The starting design was an 89-residue minibinder that laid two helices against its target, a class I SAM-dependent methyltransferase from Cyanophyceae.

Target sequence: MMALDMSTEAKIKFQYDRIAKIYDRRWHSYIRNTLTFLMEHIHLGGHETILDVACGTGELERLLLATYPQVKLVGVDISEQMLEIARSKFTARNNIEFLKASAIALPFPNASFDIVVTSSAFHYFEHPIPALQEIRRVLRSNGTAIVLDWCRDFWSCQALDFALKLIDPAYRTCYTQTELHGFLNAASFDVTAARKKRLYPLWGMMVATGNPIAPSI

Starting binder sequence: SSSKKKKKKKLKKIIKVLEKQLKELQKLLKKLNEKSDDDDDFFDDSHDDDFDGDDPDDDDDAEDEKAELKFMIDFVKFVIKVLRKKLKQ

This is the structural model for those sequences.
């Protein structure tokens, strides 16, 4: 018998399907603190249509609806079990939807969303530029992409990155701020805002806001 | 040779950073336990808590935070152990 070589998405799906039931509890402070940081960079009028790529159990959606009850939310993830938990949180709502999808093949028309966010997931994208190109495609021309992820500029993240590469076969890498901005630029985004911050207890995080560069035809 | 020496030097730095982070995590857990101990000193049995109504309140968050910190502490200890073993090879 042999072990099949799985794609990065398949490995991630396998891992998160297994822990979906306990995810919110196991990572409670991480989720709260990273999403609080992310929310500082989301600026809404209150009626936007928002896509959350790799939405997990839907905690960002919970925070967004608490603050902006009139927005329209769509969450996508590769893990059906995470999505089942997310859906269970919003059974009485008609302005939120959760779909299974890969970041490199978003099942939406061009120019469908005012804002696309992805949190704590970009380092899992095996093909970062194709994924950002899909994000750009589904964004309206005046829309905004917001990416929050681990930042290898911090020594704690460098240590975790090195260690995880040695002991976790599903782990690939995390990026520096310069690398993330390079990916955004390569996917025709203009980076208009960026921050790095150490979050409790040891998470070094970055957030970047990118606007599509208008390719006037 | 130069590459191997450079890798060992980087590994030592990573272990040192992880040891520092471990101390920070242990300090945070100690602070959180002290807060919990103060509460325990005051409350006896008289049973209560039925309702709490502690909706996303500090008590539930504190217990989840303790569990998360303990998991992270154990993980960092394990990683340090693995890296120290690799340094000796």
């Amino acid at each position: 018998m042999m072990a099949l070589d799985m794609s990065t998405e398949a490995k991630i799906k396998f891992q998160y399907d297994r822990i979906a039931k306990i995810y919110d509890r196991r990572w409670h402070s991480y989720i709260r603190n990273t999403l609080t940081f992310l929310m500082e960079h989301i600026h809404l009028g209150g009626h936007e249509t928002i896509l959350d790529v790799a939405c997990g159990t839907g905690e960002l959606e919970r925070l967004l609806l608490a603050t902006y009850p009139q927005v329209k939310l769509v969450g996508v993830d590769i893990s059906e079990q995470m999505l089942e938990i997310a859906r269970s949180k919003f059974t009485a709502r008609n302005n939120i939807e959760f779909l299974k999808a890969s970041a490199i093949a978003l099942p939406f028309p061009n120019a469908s969303f005012d804002i696309v966010v992805t949190s704590s997931a970009f380092h899992y994208f095996e093909h970062p530029i194709p994924a950002l190109q899909e994000i750009r495609r589904v964004l309206r021309s005046n829309g905004t992409a917001i990416v929050l992820d681990w930042c290898r500029d911090f020594w704690s993240c460098q240590a975790l990155d090195f260690a995880l590469k040695l002991i976790d076969p599903a782990y690939r890498t995390c990026y520096t701020q310069t690398e993330l901005h390079g990916f955004l630029n390569a996917a025709s985004f203009d980076v208009t805002a960026a921050r790095k911050k150490r979050l409790y207890p040891l998470w070094g995080m970055m957030v970047a806001t990118g606007n599509p560069i208008a390719p006037s035809i | 040779s130069s590459s191997k020496k450079k890798k060992k030097k980087k590994l030592k730095k990573i272990i040192k950073v992880l040891e520092k982070q471990l101390k920070e995590l242990q300090k945070l857990l100690k602070k959180l336990n002290e807060k919990s101990d103060d509460d325990d000193d005051f409350f006896d049995d008289s049973h209560d808590d039925d309702f709490d109504g502690d909706d996303p309140d500090d008590d539930d968050d504190a217990e989840d935070e303790k569990a998360e910190l303990k998991f992270m502490i154990d993980f960092v200890k394990f990683v340090i152990k693995v890296l120290r073993k690799k340094l000796k090879q």

Helix 1 ran along the target's W155 to F162 and reached its R198 to L202. Helix 2 met the target's largely polar R25 to R32 stretch, then crossed hydrophobic surface from W203 to L166. All structures and changes in binding were computed, not measured. Each step was built on, and compared with, the best design so far, the incumbent.

The first step was E24I+D61K+E68T+F75I. Binder E24 and D61 had formed salt bridges with target R198 and R32, E68 had hydrogen-bonded to target S29 and Y30, and F75 had rested on target L164 and I167. What these substitutions did to predicted binding was weaken it. No reliable pose emerged, though placing lysine near an arginine may have contributed.

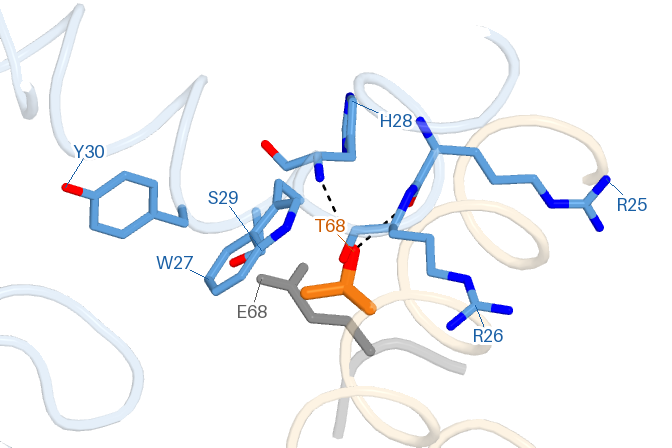
E68T beside target R25 to Y30, with the old side chain gray, the new one orange and target residues blue. Each close-up shows one of several predicted models, with close polar atoms joined by dashes; some don't hold up in repeat predictions, and the text doesn't count them.

V17F+D61T+E65W replaced the binder's contacts with target W155, with H28 and R32, and with Y200, respectively. With it, the binder was predicted to grip the target far worse. Its placement was uncertain; lost polar partners and added bulk were both plausible causes.

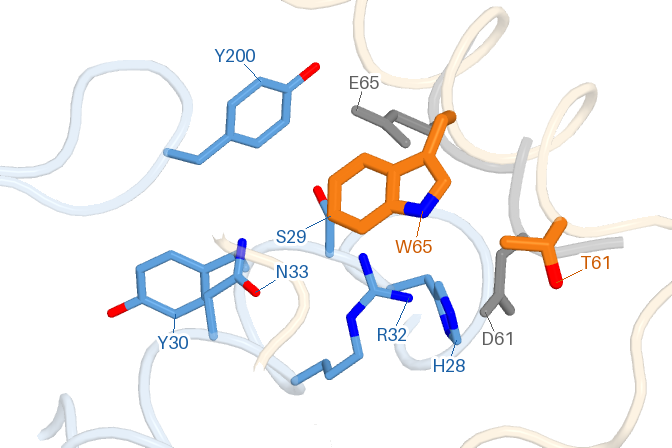
E65W and D61T near target H28, R32 and Y200, overlaid on the earlier pose.

In I14Q+Q21V+E68I, binder I14 had touched target A159 and F162, Q21 had hydrogen-bonded to target R198, and E68 had bonded to the target's S29 and Y30 backbone. The variant's predicted binding fell far short of the incumbent's. Without a dependable structure, no single substitution could be blamed.

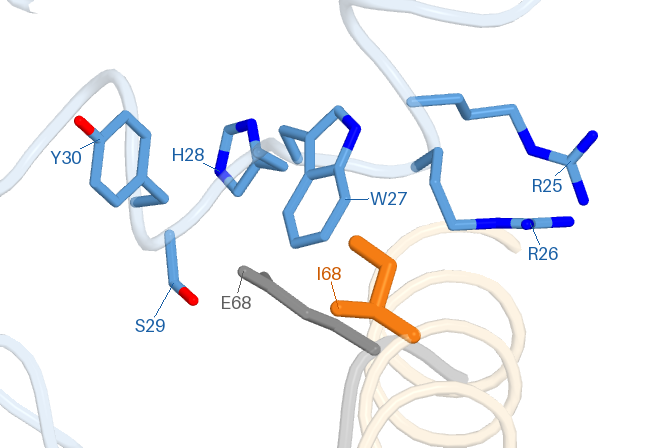
E68I by target R25 to Y30, superposed on the earlier pose.

F71Q changed a binder ring lying against target R26 and W27. Under it, predicted affinity held about steady, and the incumbent stayed. Glutamine kept the R26 contact but lost W27, suggesting that this ring contributed little.

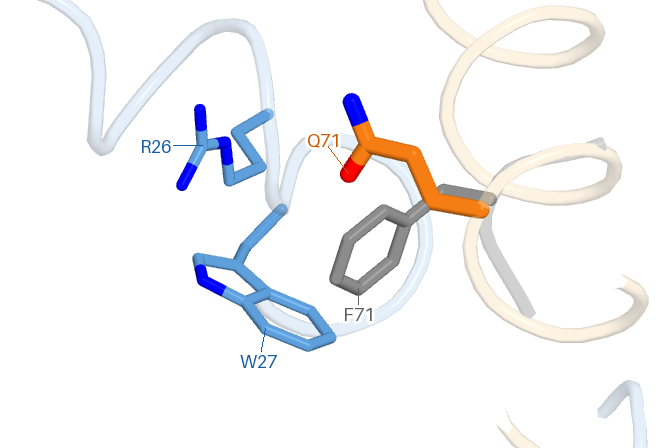
F71Q with target R26 and W27.

E68M removed the binder carboxylate that bonded to the target's S29 side chain and S29 and Y30 backbone. With it introduced, predicted affinity fell. The pose was unresolved, but methionine, a poor hydrogen-bond acceptor, probably left those groups without a replacement partner.

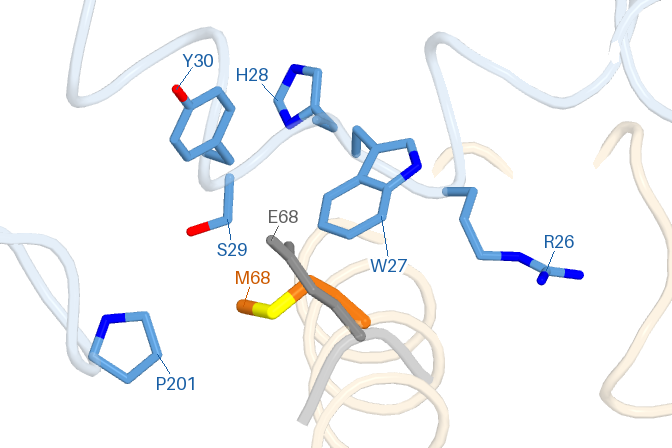
E68M among target R26 to Y30 and P201.

L28A+D64L+E68D altered binder L28, against target Y200 and P201, D64, paired with target R25, and E68, at target S29. The predicted effect was to weaken binding. No trustworthy pose resulted. Aspartate kept the charge at 68 but might have lacked the reach, and the other substitutions gave up packing and a salt bridge.

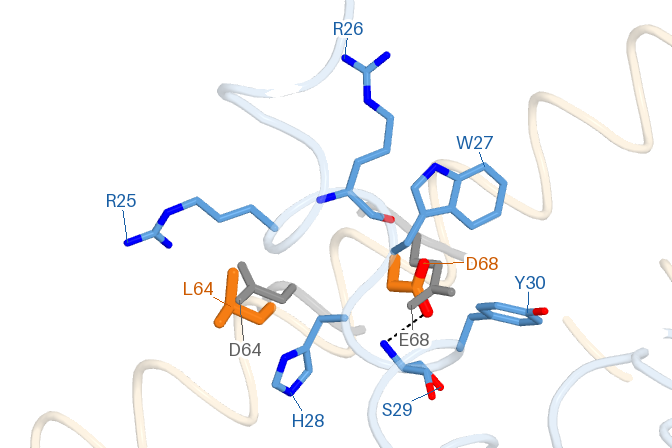
E68D and D64L alongside target R25 to Y30.

Next came L18W+L28W+D61L+V82L, at binder positions that had met target A159, Y200 and P201, H28 and R32, and, marginally, I167. With these, the modelled grip was much poorer. The binder could not be placed with confidence; the tryptophans may have crowded the interface.

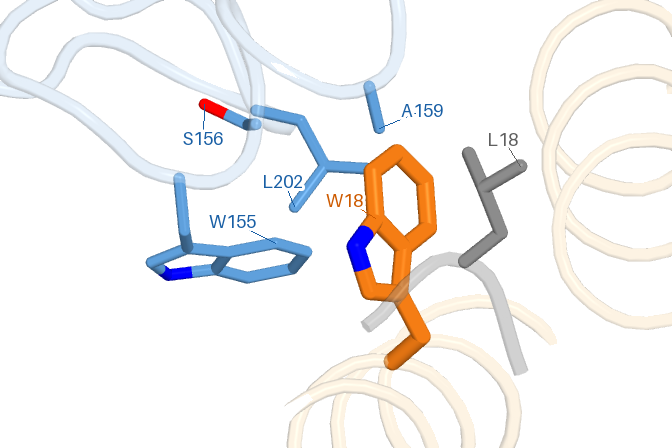
L18W near target W155, S156, A159 and L202.

E68L again replaced the binder glutamate bonded to target S29 and Y30. This variant's predicted binding greatly underperformed the incumbent's. Although no firm pose was available, the result agreed with E68M: an aliphatic side chain alone apparently could not make up for those hydrogen bonds.

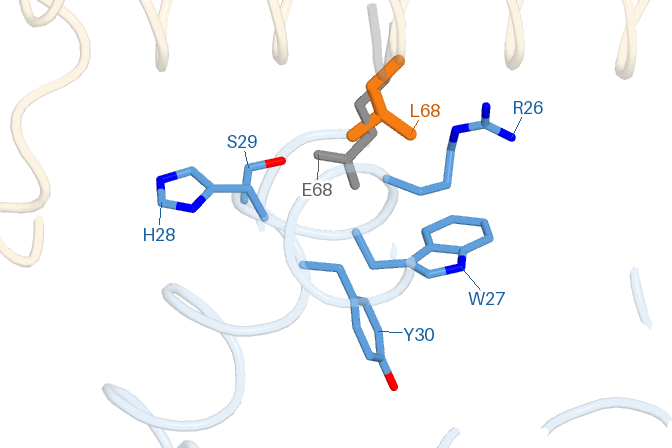
E68L by target R26 to Y30, overlaid on the earlier pose.

I14L+E65S+E68K+V82I changed the binder's hydrogen-bonding partners for target Y200 (E65) and S29 (E68), along with residues at target F162 (I14) and the edge of I167 (V82). Under it, predicted affinity dropped sharply. The geometry was uncertain, but trading two acids for serine and lysine plausibly suited the arginine-bearing surface poorly.

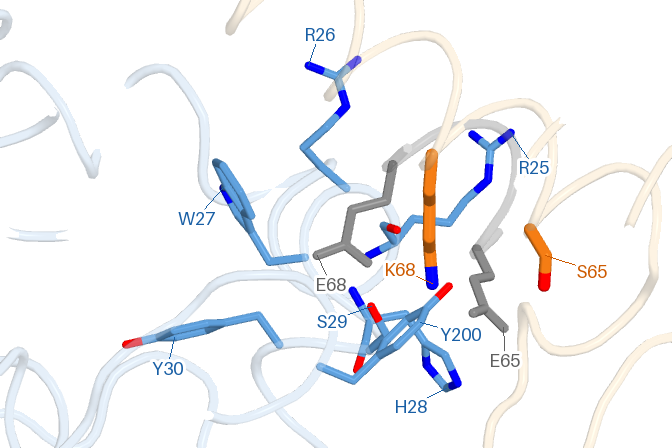
E68K and E65S near target R25 to Y30 and Y200, superposed on the earlier pose.

In I14T+L28P+E65Q, binder I14 had touched target A159 and F162, while L28 and E65 had both met target Y200. With these introduced, computed affinity fell. No convincing pose emerged. Proline, which disrupts helices, was a suspect, but was not tested alone.

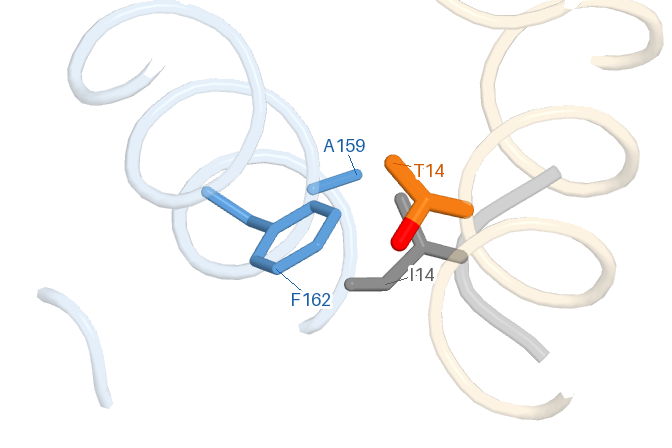
I14T with target A159 and F162.

D64E+M72F+L83Y+K86R enlarged binder residues that had contacted target R25, P201 to W203, F162 and L166, respectively. Their predicted effect was to weaken binding greatly. The arrangement was unresolved; since charges were preserved, side-chain size or shape may have been responsible.

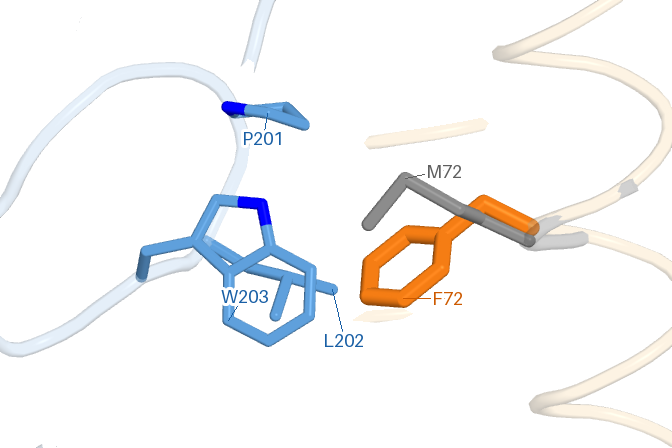
M72F by target P201, L202 and W203, overlaid on the earlier pose.

V17L+E24W+F71D+F78W altered the binder's contacts with target W155, R198, R26 and W27, and its faint one with I167. With it, the binder was expected to grip worse. There was no reliable pose, and the lost R198 salt bridge could not be separated from the other changes.

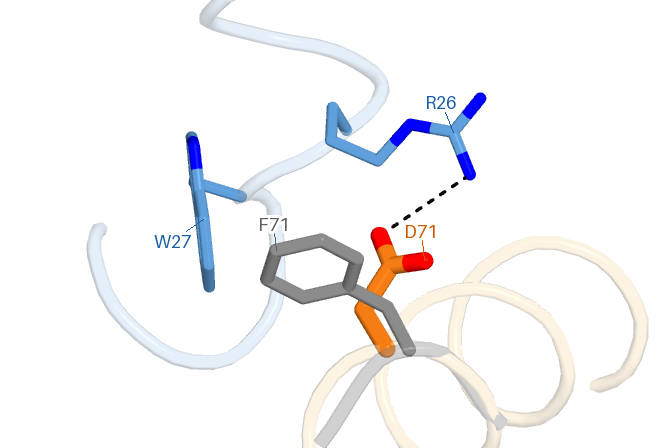
F71D with target R26 and W27.

K86I replaced a lysine near the end of binder helix 2 that lay against target L166. The variant's predicted binding trailed the incumbent's by a wide margin. No dependable pose was found, and the original contact did not explain so large an effect.

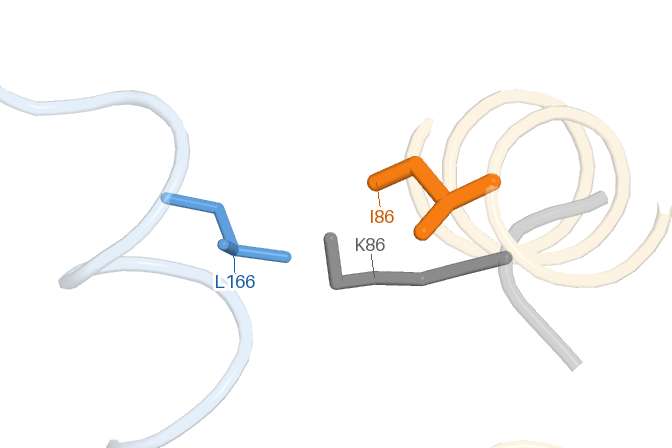
K86I beside target L166.

I14L+V17Y+E68F+M72K changed binder residues at target A159 and F162, W155, S29 and Y30, and P201 to W203. Under it, predicted affinity went down steeply. The pose was uncertain, but lysine at 72 would have pressed a charge into hydrophobic surface, with nothing evidently replacing the bonds of E68.

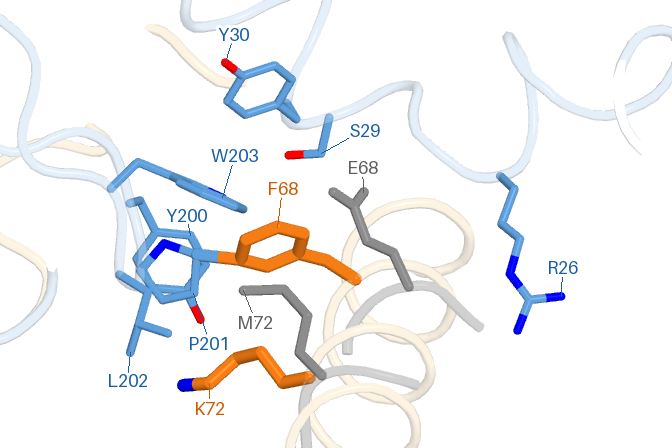
E68F and M72K near target S29, Y30 and Y200 to W203.

L18I swapped the binder leucine on target A159 for its isomer. With it introduced, predicted affinity was essentially unchanged, and it was not adopted. Isoleucine still touched A159, though binder M72 lost target L202. Either aliphatic shape seemed adequate.

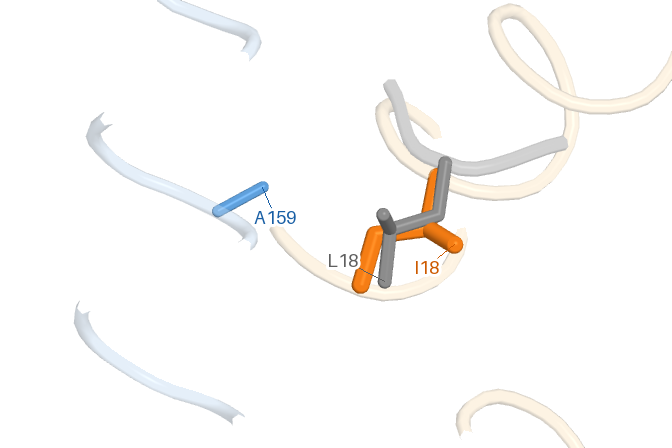
L18I with target A159.

Q21V, now alone, removed the binder glutamine that touched target S156 and hydrogen-bonded to R198. What it did to predicted binding was strengthen it, and this variant became the incumbent. Valine sat against target W155 and L202, suggesting that a small nonpolar side chain suited this spot better. Binder M72 gained target W27 but lost L202, I14 left target A159, and the E24 salt bridge lapsed. The earlier setback with I14Q+Q21V+E68I therefore probably arose from valine's companions.

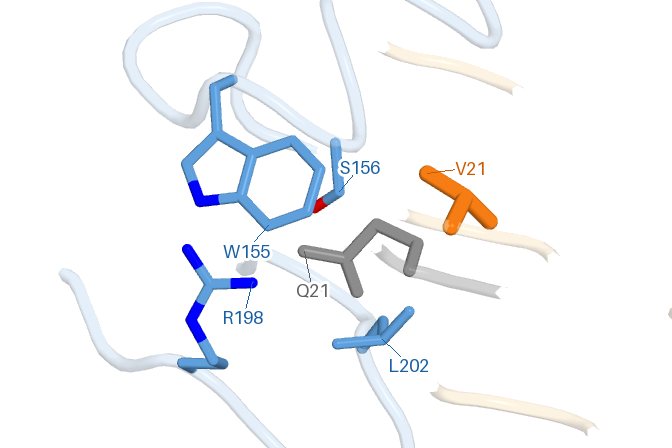
Q21V among target W155, S156, R198 and L202.

K7F+I14T+D50E+F78Y was built on that design. Binder K7 and the loop residue D50 had no lasting target contact, I14 touched target F162, and F78 lay on target I167. With these, the binder was predicted to grip better, and all were carried forward. F7 reached target F162 and L166, T14 met A159 and F162, Y78 only grazed I167, and E50 remained free. Binder V82 gained target I167, and L83 took over target A163 from V79. The new aromatic packing was a plausible cause, though no substitution was isolated.

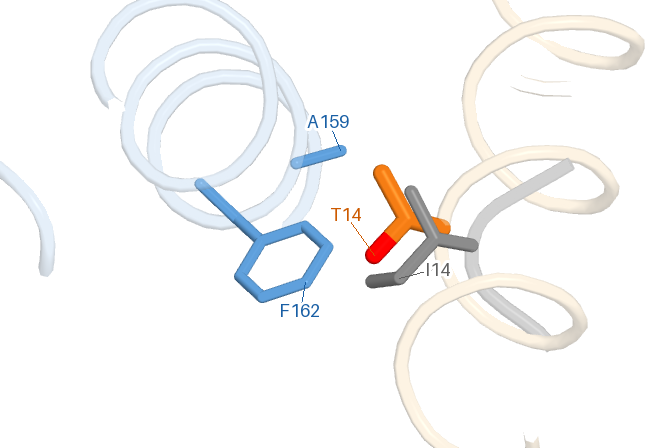
I14T against target A159 and F162.

S46N+E65D+E68F followed. Binder S46 lay in the loop without steady contact, E65 hydrogen-bonded to target Y200, and E68 bonded to the target's S29 side chain and H28 to Y30 backbone. The variant's predicted binding outperformed the incumbent's, and it was kept. F68 nestled against target W27, S29, Y200 and W203, while D65 hydrogen-bonded to S29 and formed a salt bridge with R32; N46 made no lasting contact. Binder E24 regained target R198, although L25, L28 and L69 each lost some packing. Aspartate may have taken over part of the polar role of E68, freeing position 68 for a ring. That would fit the earlier losses at 68, none of which included D65, but the pairing was not tested separately.

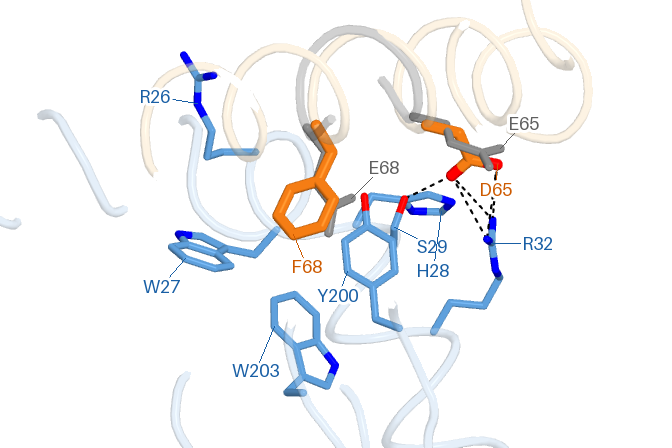
E68F and E65D among target W27, S29, R32, Y200 and W203.

This design, carrying K7F+I14T+Q21V+S46N+D50E+E65D+E68F+F78Y, was the best overall. It was predicted to bind far better than the start, with a confidently modelled interface.

Final binder sequence: SSSKKKFKKKLKKTIKVLEKVLKELQKLLKKLNEKSDDDDDFFDDNHDDEFDGDDPDDDDDAEDDKAFLKFMIDFVKYVIKVLRKKLKQ

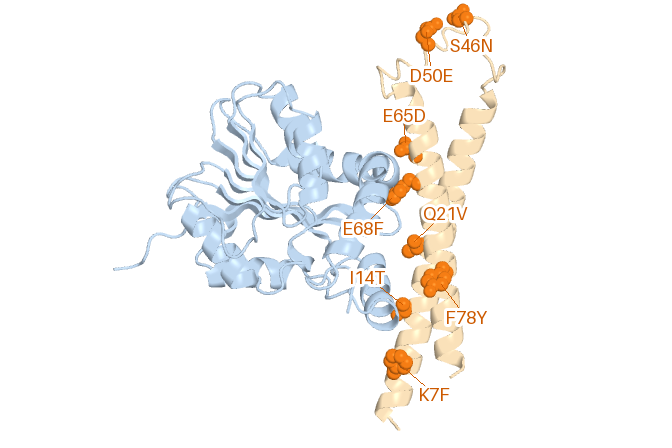
The final complex, with the target pale blue, the binder pale orange and the side chains differing from the start as orange spheres.

The predictions favored a largely hydrophobic interface with acidic edges. On binder helix 1, that meant a small nonpolar residue at 21 beside target P201 and L202, leucine or isoleucine at 18 on A159, and, less certainly, a ring at 7 over F162 and L166. On helix 2, F68 and M72 covered the target's W27, Y200 and W203, while F75, V76, V79, V82 and L83 continued the nonpolar face; position 71 tolerated glutamine. Binder acids at 24, 64 and 65 paired with target R198, R25 and R32, and D61 hydrogen-bonded to target H28.

The predictions disfavored replacing binder K86 with isoleucine, and removing E68 without supplying another partner for target S29. Combinations that put lysine at 61, 68 or 72, proline in a helix, or several bulkier residues into existing contacts also fared poorly. Those warnings were less specific, since Q21V, I14T and E68F each appeared in a losing combination before entering the best design.